The target is an archaeal PadR family transcriptional regulator.

Target sequence: MTNEKNRFCKSPDCCNMKGMLQFLIMFILSKEPMNGSQIADEIGRRRGDKPTPGTIYPALKELSKKHIINSTEEGKQKIYSLTDLGKEGLVECKAWFKQVFGDILQ

Starting binder: GLSKEEIANELFNFMDYLMDKVEKGKMSPSEASSEFINEADSFGYKYSDEQIERAAKHNSKNEDSAEYQMLYLADLVIEELRKQ

Folding the sequences together gives this model.
């Protein structure tokens, strides 16, 4: 895939969308706290297809139950942040990803 | 007024907020659904009776049923807003 401006392809069906979605959410939140729509926007920018609430909310709920992310109330919205446990998990996820896929990107 | 994208983002975040209140026992599932439907209506996006009835059919004793109902409503309006 070329790095064409504004034209990102959808991920192929052969990818584990659930596992990759949670990994991507963790990475996005490692940069800064975000609400759900901001996370969806960033995923859409990267993947070329903006996920719906029905796709993202279960992933956010599972990450919260695992204490990988937490949230705070700000007005009528939730702001998600990566926890210290989540930061440690992200380091492990990156190491695993590099082990499995690293030479593909060289 | 807000753009369709801004409305979709507002409704997305409001859905998330309402689900948090339901999970914490501060709002009933039916109250949360009514609040969300009213908010969408305030932006001019009305659900059909069939859509509301289908969302309500999954009203059960557990949080998963309330979650399904809210996500069904949210996906419908946000997908519509994203079509332009």
């Amino acid at each position: 895939m070329t790095n064409e401006k504004n034209r990102f392809c959808k991920s192929p069906d052969c990818c584990n969308m659930k596992g990759m979605l949670q990994f991507l959410i963790m990475f996005i939140l490692s940069k800064e706290p975000m609400n759900g729509s901001q996370i969806a926007d960033e995923i859409g920018r990267r993947r070329g297809d903006k996920p719906t609430p029905g796709t993202i909310y279960p992933a956010l709920k599972e990450l919260s139950k695992k204490h990988i992310i937490n949230s705070t109330e700000e007005g009528k919205q939730k702001i998600y942040s990566l926890t210290d446990l989540g930061k440690e998990g992200l380091v492990e996820c990156k190491a695993w990803f590099k082990q499995v896929f690293g030479d593909i990107l060289q | 007024g807000l753009s369709k994208e801004e409305i979709a983002n507002e409704l997305f975040n409001f859905m998330d907020y309402l689900m948090d209140k339901v999970e914490k026992g501060k709002m009933s599932p039916s109250e949360a659904s009514s609040e969300f439907i009213n908010e969408a209506d305030s932006f001019g996006y009305k659900y059909s009776d069939e859509q509301i009835e289908r969302a309500a059919k999954h009203n059960s004793k557990n949080e998963d049923s309330a979650e399904y109902q809210m996500l069904y409503l949210a996906d419908l309006v946000i997908e519509e807003l994203r079509k332009q």

All structures and outcomes here were computed predictions, not laboratory measurements.

## Candidate 1

Changing the binder's F to A at position 12, D to Y at 16 and L to F at 71 was predicted to impair binding severely. F12 had covered target G36, S37, A40, P53 and I56, whereas alanine only grazed S37 and P53. Y16 reached into the vacated area but gave up the hydrogen bond to target Y80, and F71 lost target P53.

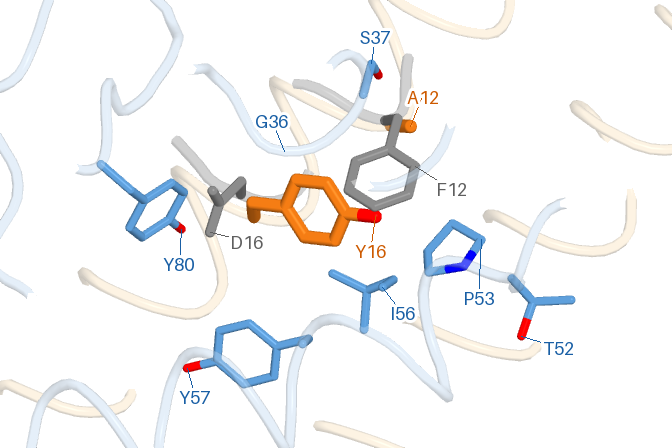
Changes at binder positions 12 and 16 (old side chains gray, new orange) beside target G36, S37, P53, Y57 and Y80 (blue). Here and below, any dashes link polar atoms that lie close in one sampled model; a bond that most other predictions lack is treated as absent in the text.

## Candidate 2

With F to L at position 12, M to V at 15 and L to F at 81, predicted affinity rose, and this became the parent. L12 released target A40 and I56 but gained Y57, including a backbone hydrogen bond. V15 kept only target Y57, and position 81 stayed off the interface. Smaller hydrophobic groups may have seated the first helix better, though no change was isolated.

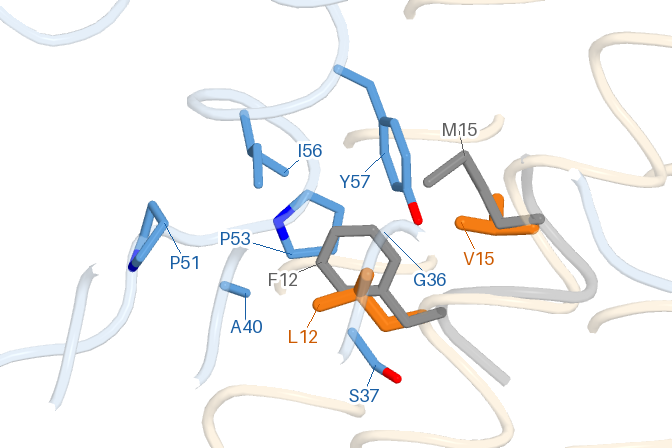
F to L at 12 and M to V at 15, near target G36, S37, P53 and Y57.

## Candidate 3

Y to W at position 17, K to Q at 21 and I to V at 78 outperformed the parent in silico and were carried forward. W17 kept tyrosine's contacts with target E73 and K76, reached Q77, and hydrogen-bonded to E73 and the G75 backbone. Its larger ring plausibly outweighed the salt bridge to target E73 that K21 had made. Binder V78 still touched target P53.

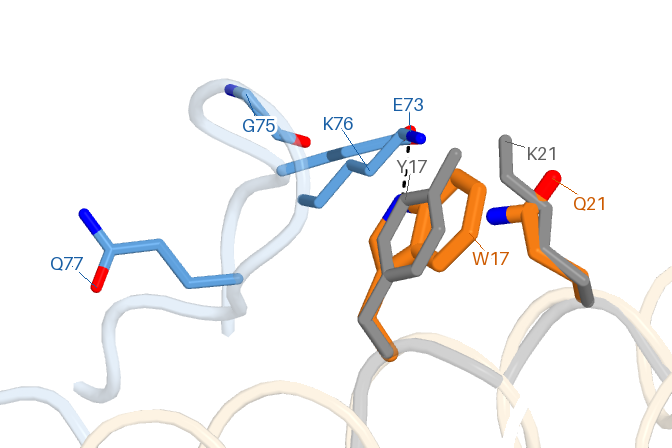
Y to W at 17 and K to Q at 21, near target E73, G75, K76 and Q77.

## Candidate 4

Predicted affinity fell sharply with D to L at position 16, L to K at 71 and D to N at 75. The binder could not be placed reliably. Leucine could not replace D16's hydrogen bond to target Y80, and lysine probably suited L71's nonpolar site around target P53 and P58 poorly.

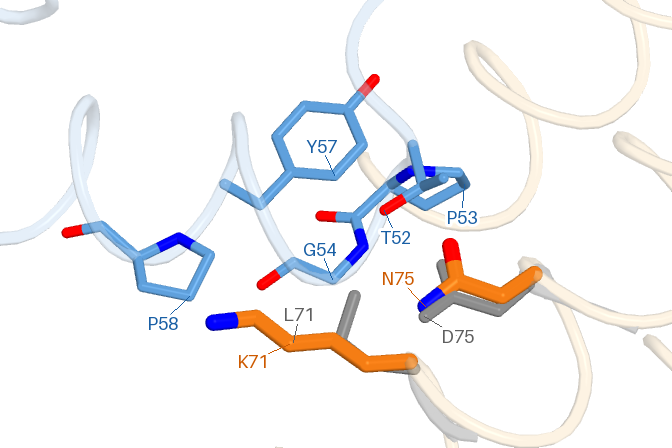
L to K at 71 and D to N at 75, overlaid on the parent's pose near target T52, P53, G54 and P58.

## Candidate 5

D to Q at position 16, E to G at 67 and A to L at 74 underperformed badly in silico. Q16 still bonded to target Y80 but left K78, while G67 abolished the salt bridge to target K61. L74 retained target P53, but binder L12 slipped off target G36 and Y57, suggesting a shifted fit.

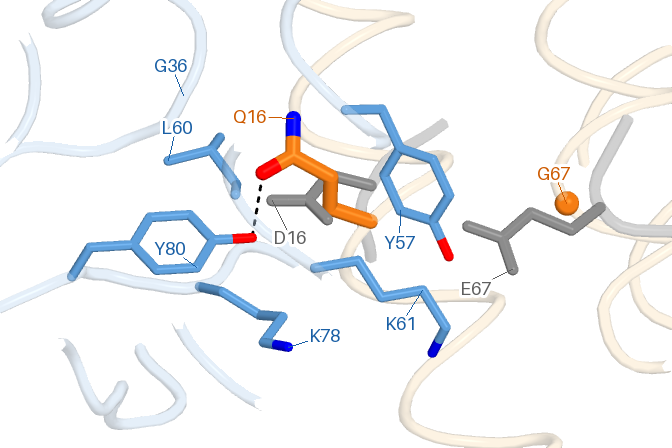
D to Q at 16 and E to G at 67, near target Y57, K61, K78 and Y80.

## Candidate 6

N to Y at position 13, D to Y at 16 and L to T at 71 were predicted to weaken binding greatly. No dependable arrangement emerged. Compact N13 had hydrogen-bonded to target G36 and S37, where a ring may not have fitted, and threonine offered less nonpolar surface than L71.

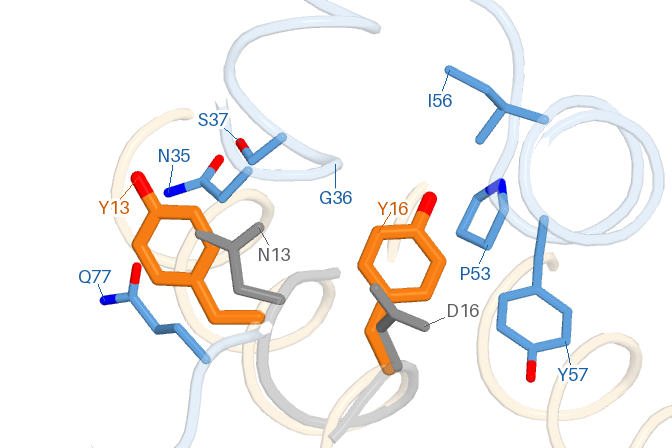
Tyrosine substitutions at 13 and 16, near target N35, G36, S37 and Y57.

## Candidate 7

Predicted affinity held steady with N to A at position 9, L to F at 12 and K to F at 26, so the parent stayed. F12 added target A40, T52 and I56, while A9 lost the hydrogen bond to target D41. These effects may have cancelled, or both been small. F26 lay off the interface.

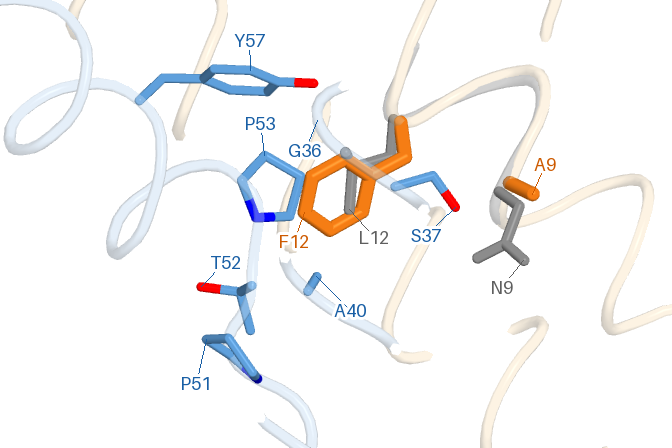
L to F at 12 and N to A at 9, near target S37, A40, P53 and Y57.

## Candidate 8

N to Q at position 9, F to T at 14 and W to Q at 17 sent predicted affinity far down. The complex's geometry became uncertain. F14 and W17 had both rested against target K76, and small polar groups probably could not replace their broad rings.

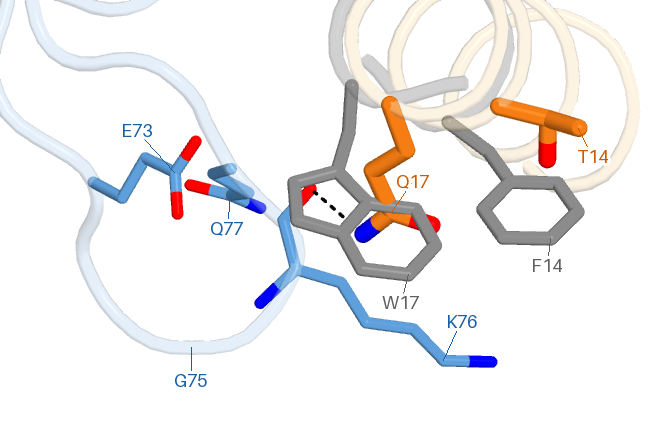
W to Q at 17 and F to T at 14, near target E73, G75, K76 and Q77.

## Candidate 9

D to Y at position 20, K to E at 26 and D to N at 64 matched the parent in silico without replacing it. Y20 lay against target E73 and K78, giving up both a salt bridge to K78 and a likely repulsion from E73, perhaps an even trade. Binder positions 26 and 64 lost only marginal contacts.

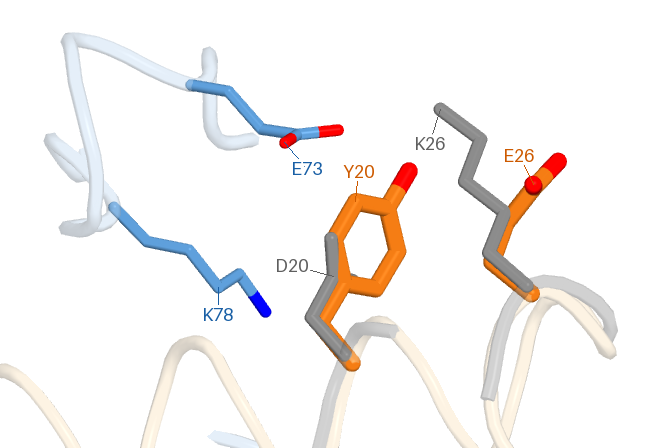
D to Y at 20 and K to E at 26, near target E73 and K78.

## Candidate 10

L to I at position 12, D to S at 20 and L to V at 71 were predicted to impair binding. I12 lost target G36 and P53, and S20 exchanged its salt bridge to target K78 for a hydrogen bond to E73. The shorter V71 no longer reached target Y57 or P58.

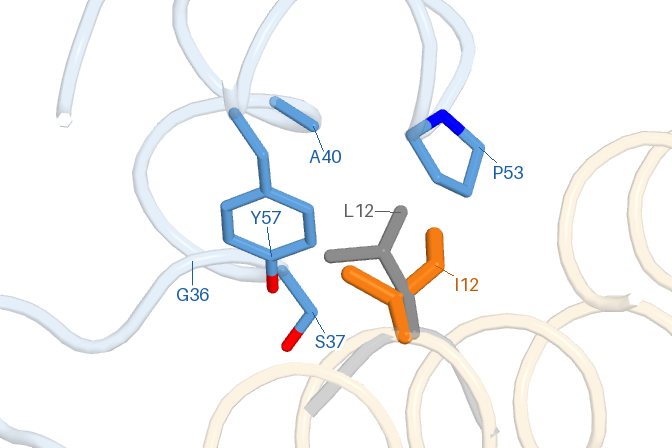
L to I at 12, near target G36, S37, P53 and Y57.

## Candidate 11

L to I at position 12, D to N at 64 and E to H at 67 left predicted affinity about level, and the parent stood. I12 shed the same contacts as before, N64 sat clear, and H67 lost the salt bridge to target K61. That bridge therefore seemed dispensable, and the previous decline more likely came from position 71 or 20.

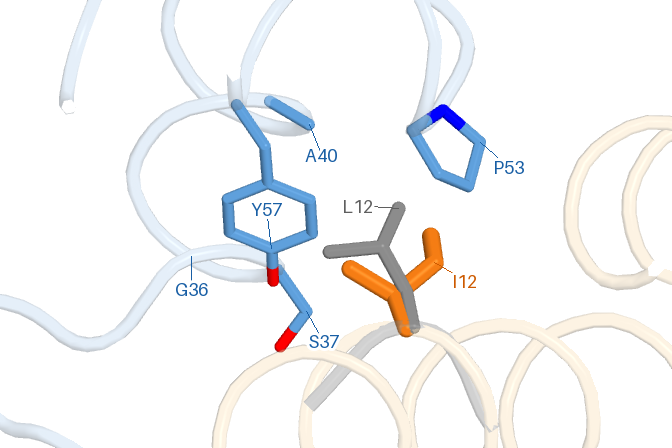
L to I at 12, with target G36, S37, A40, P53 and Y57.

## Candidate 12

The binder fell far behind in silico with D to N at position 16, L to V at 71 and D to E at 75. N16, similar in size but uncharged, lost target K78 and Y80, and V71 merely brushed target G54. E75 preserved the hydrogen bonds to target T52 and G54, so the other changes seemed likelier causes.

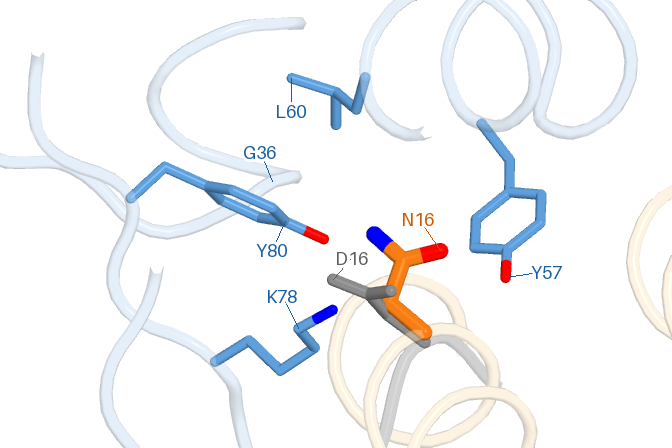
D to N at 16, near target Y57, K78 and Y80.

## Candidate 13

N to D at position 9, M to F at 19 and R to Q at 82 lowered predicted affinity steeply. D9 gained a salt bridge to target K50 but put negative charge beside D41, formerly a hydrogen-bond partner. F19 lost target Y57, and Q82 lacked arginine's bond to the target P51 backbone.

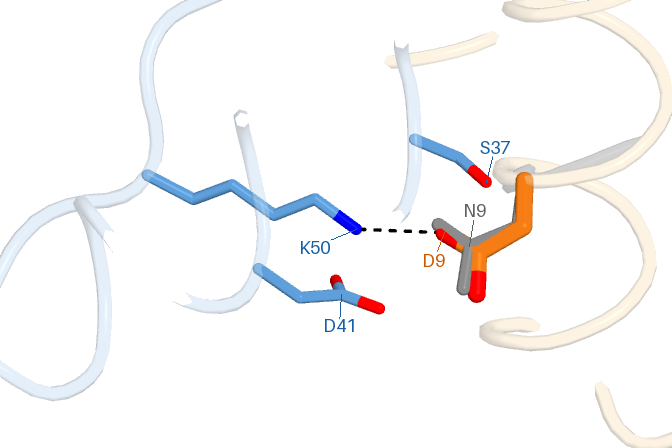
N to D at 9, near target S37, D41 and K50.

## Candidate 14

A large predicted loss of binding followed L to R at position 12, D to N at 75 and E to K at 79. The binder's placement was unresolved. Arginine brought charge into L12's largely nonpolar site, while the other changes removed acids that had met target T52. The added positive charge may also have been unwelcome near target K50.

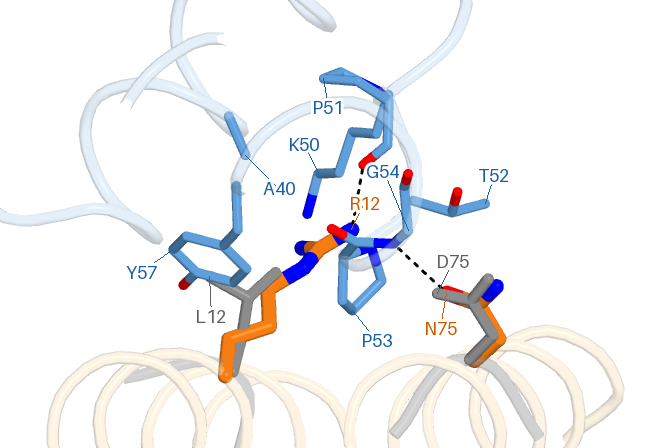
L to R at 12 and D to N at 75, near target K50, T52, P53 and G54.

## Candidate 15

N to Y at position 9, D to V at 16 and R to T at 82 greatly underperformed in silico. Y9 gained target A40, K50 and a bond to the P51 backbone, but T82 lost contact altogether. V16 kept aspartate's neighbors without bonding to target Y80, and binder L12 left target G36 and S37.

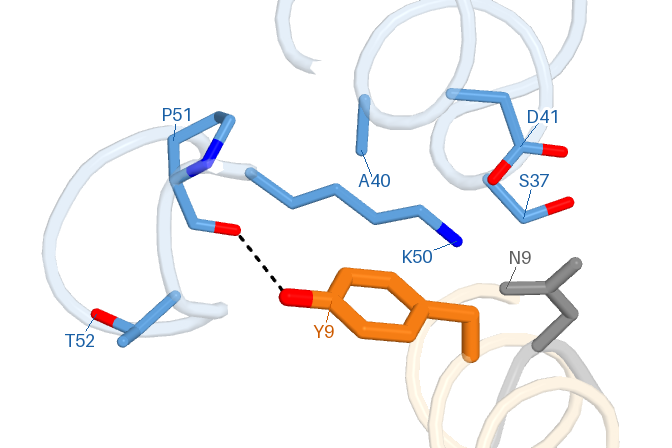
N to Y at 9, near target S37, A40, K50 and P51.

## Candidate 16

Predicted affinity dropped heavily with N to F at position 13, W to S at 17 and E to I at 67. No trustworthy binding mode remained. Phenylalanine lacked N13's polar group for target S37, and serine could hardly span W17's site from target E73 to Q77, probably weakening both ends of that contact.

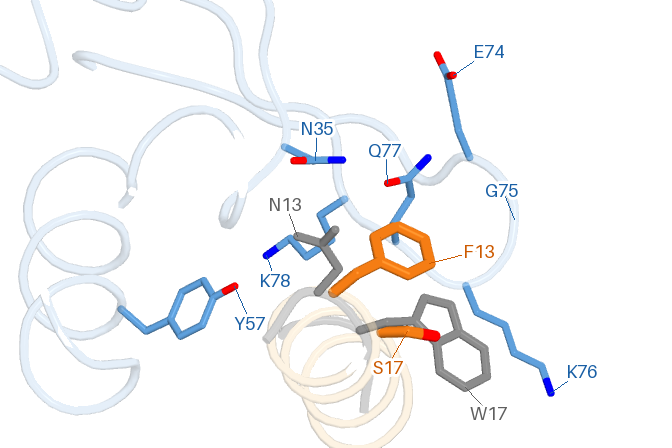
N to F at 13 and W to S at 17, overlaid on the parent's pose near target N35, G75, K76 and Q77.

## Candidate 17

D to Q at position 16, L to I at 71 and R to E at 82 were predicted to impair binding drastically. Q16 kept aspartate's contacts, so these did not explain the result. I71 retained only target Y57, and E82 lost target K50 and P51, pointing to a loosened fourth helix.

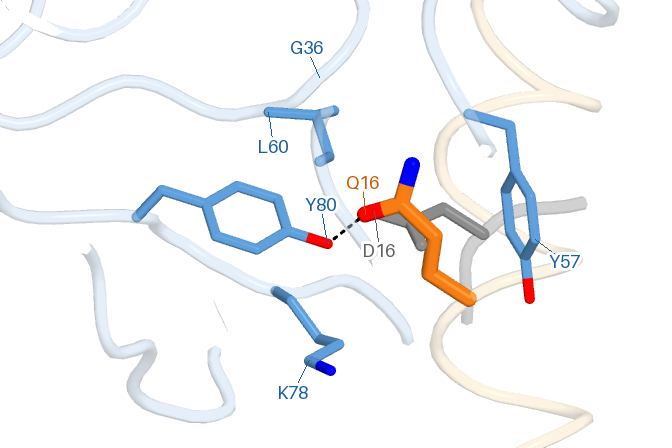
D to Q at 16, near target Y57, K78 and Y80.

## What the target favored

Candidate 3 was the best design overall, carrying L12, V15, W17, Q21, V78 and F81.

Final binder: GLSKEEIANELLNFVDWLMDQVEKGKMSPSEASSEFINEADSFGYKYSDEQIERAAKHNSKNEDSAEYQMLYLADLVVEEFRKQ

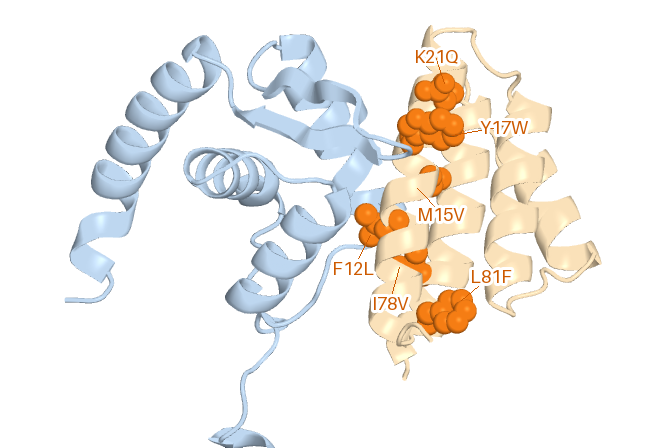
The final complex, with the target pale blue, the binder pale orange and changed side chains as orange spheres.

The predictions favored hydrophobic cover around target P53 and Y57. Binder position 12 accepted leucine, phenylalanine or isoleucine, whereas every replacement of L71 accompanied a decline. Rings at binder positions 14 and 17 suited target K76, with tryptophan at 17 adding hydrogen bonds.

The favored polar partners were binder N13 for target G36 and S37, D16 for Y80, D75 for T52 and G54, and R82 for the P51 backbone. Changes always came in groups, so each assignment remained an inference. Binder positions 20, 26, 64 and 67 tolerated some substitutions.

The predictions argued against replacing D16, L71 or R82, even conservatively, and against rings at 13, small polar groups at 17, or alanine or arginine at 12.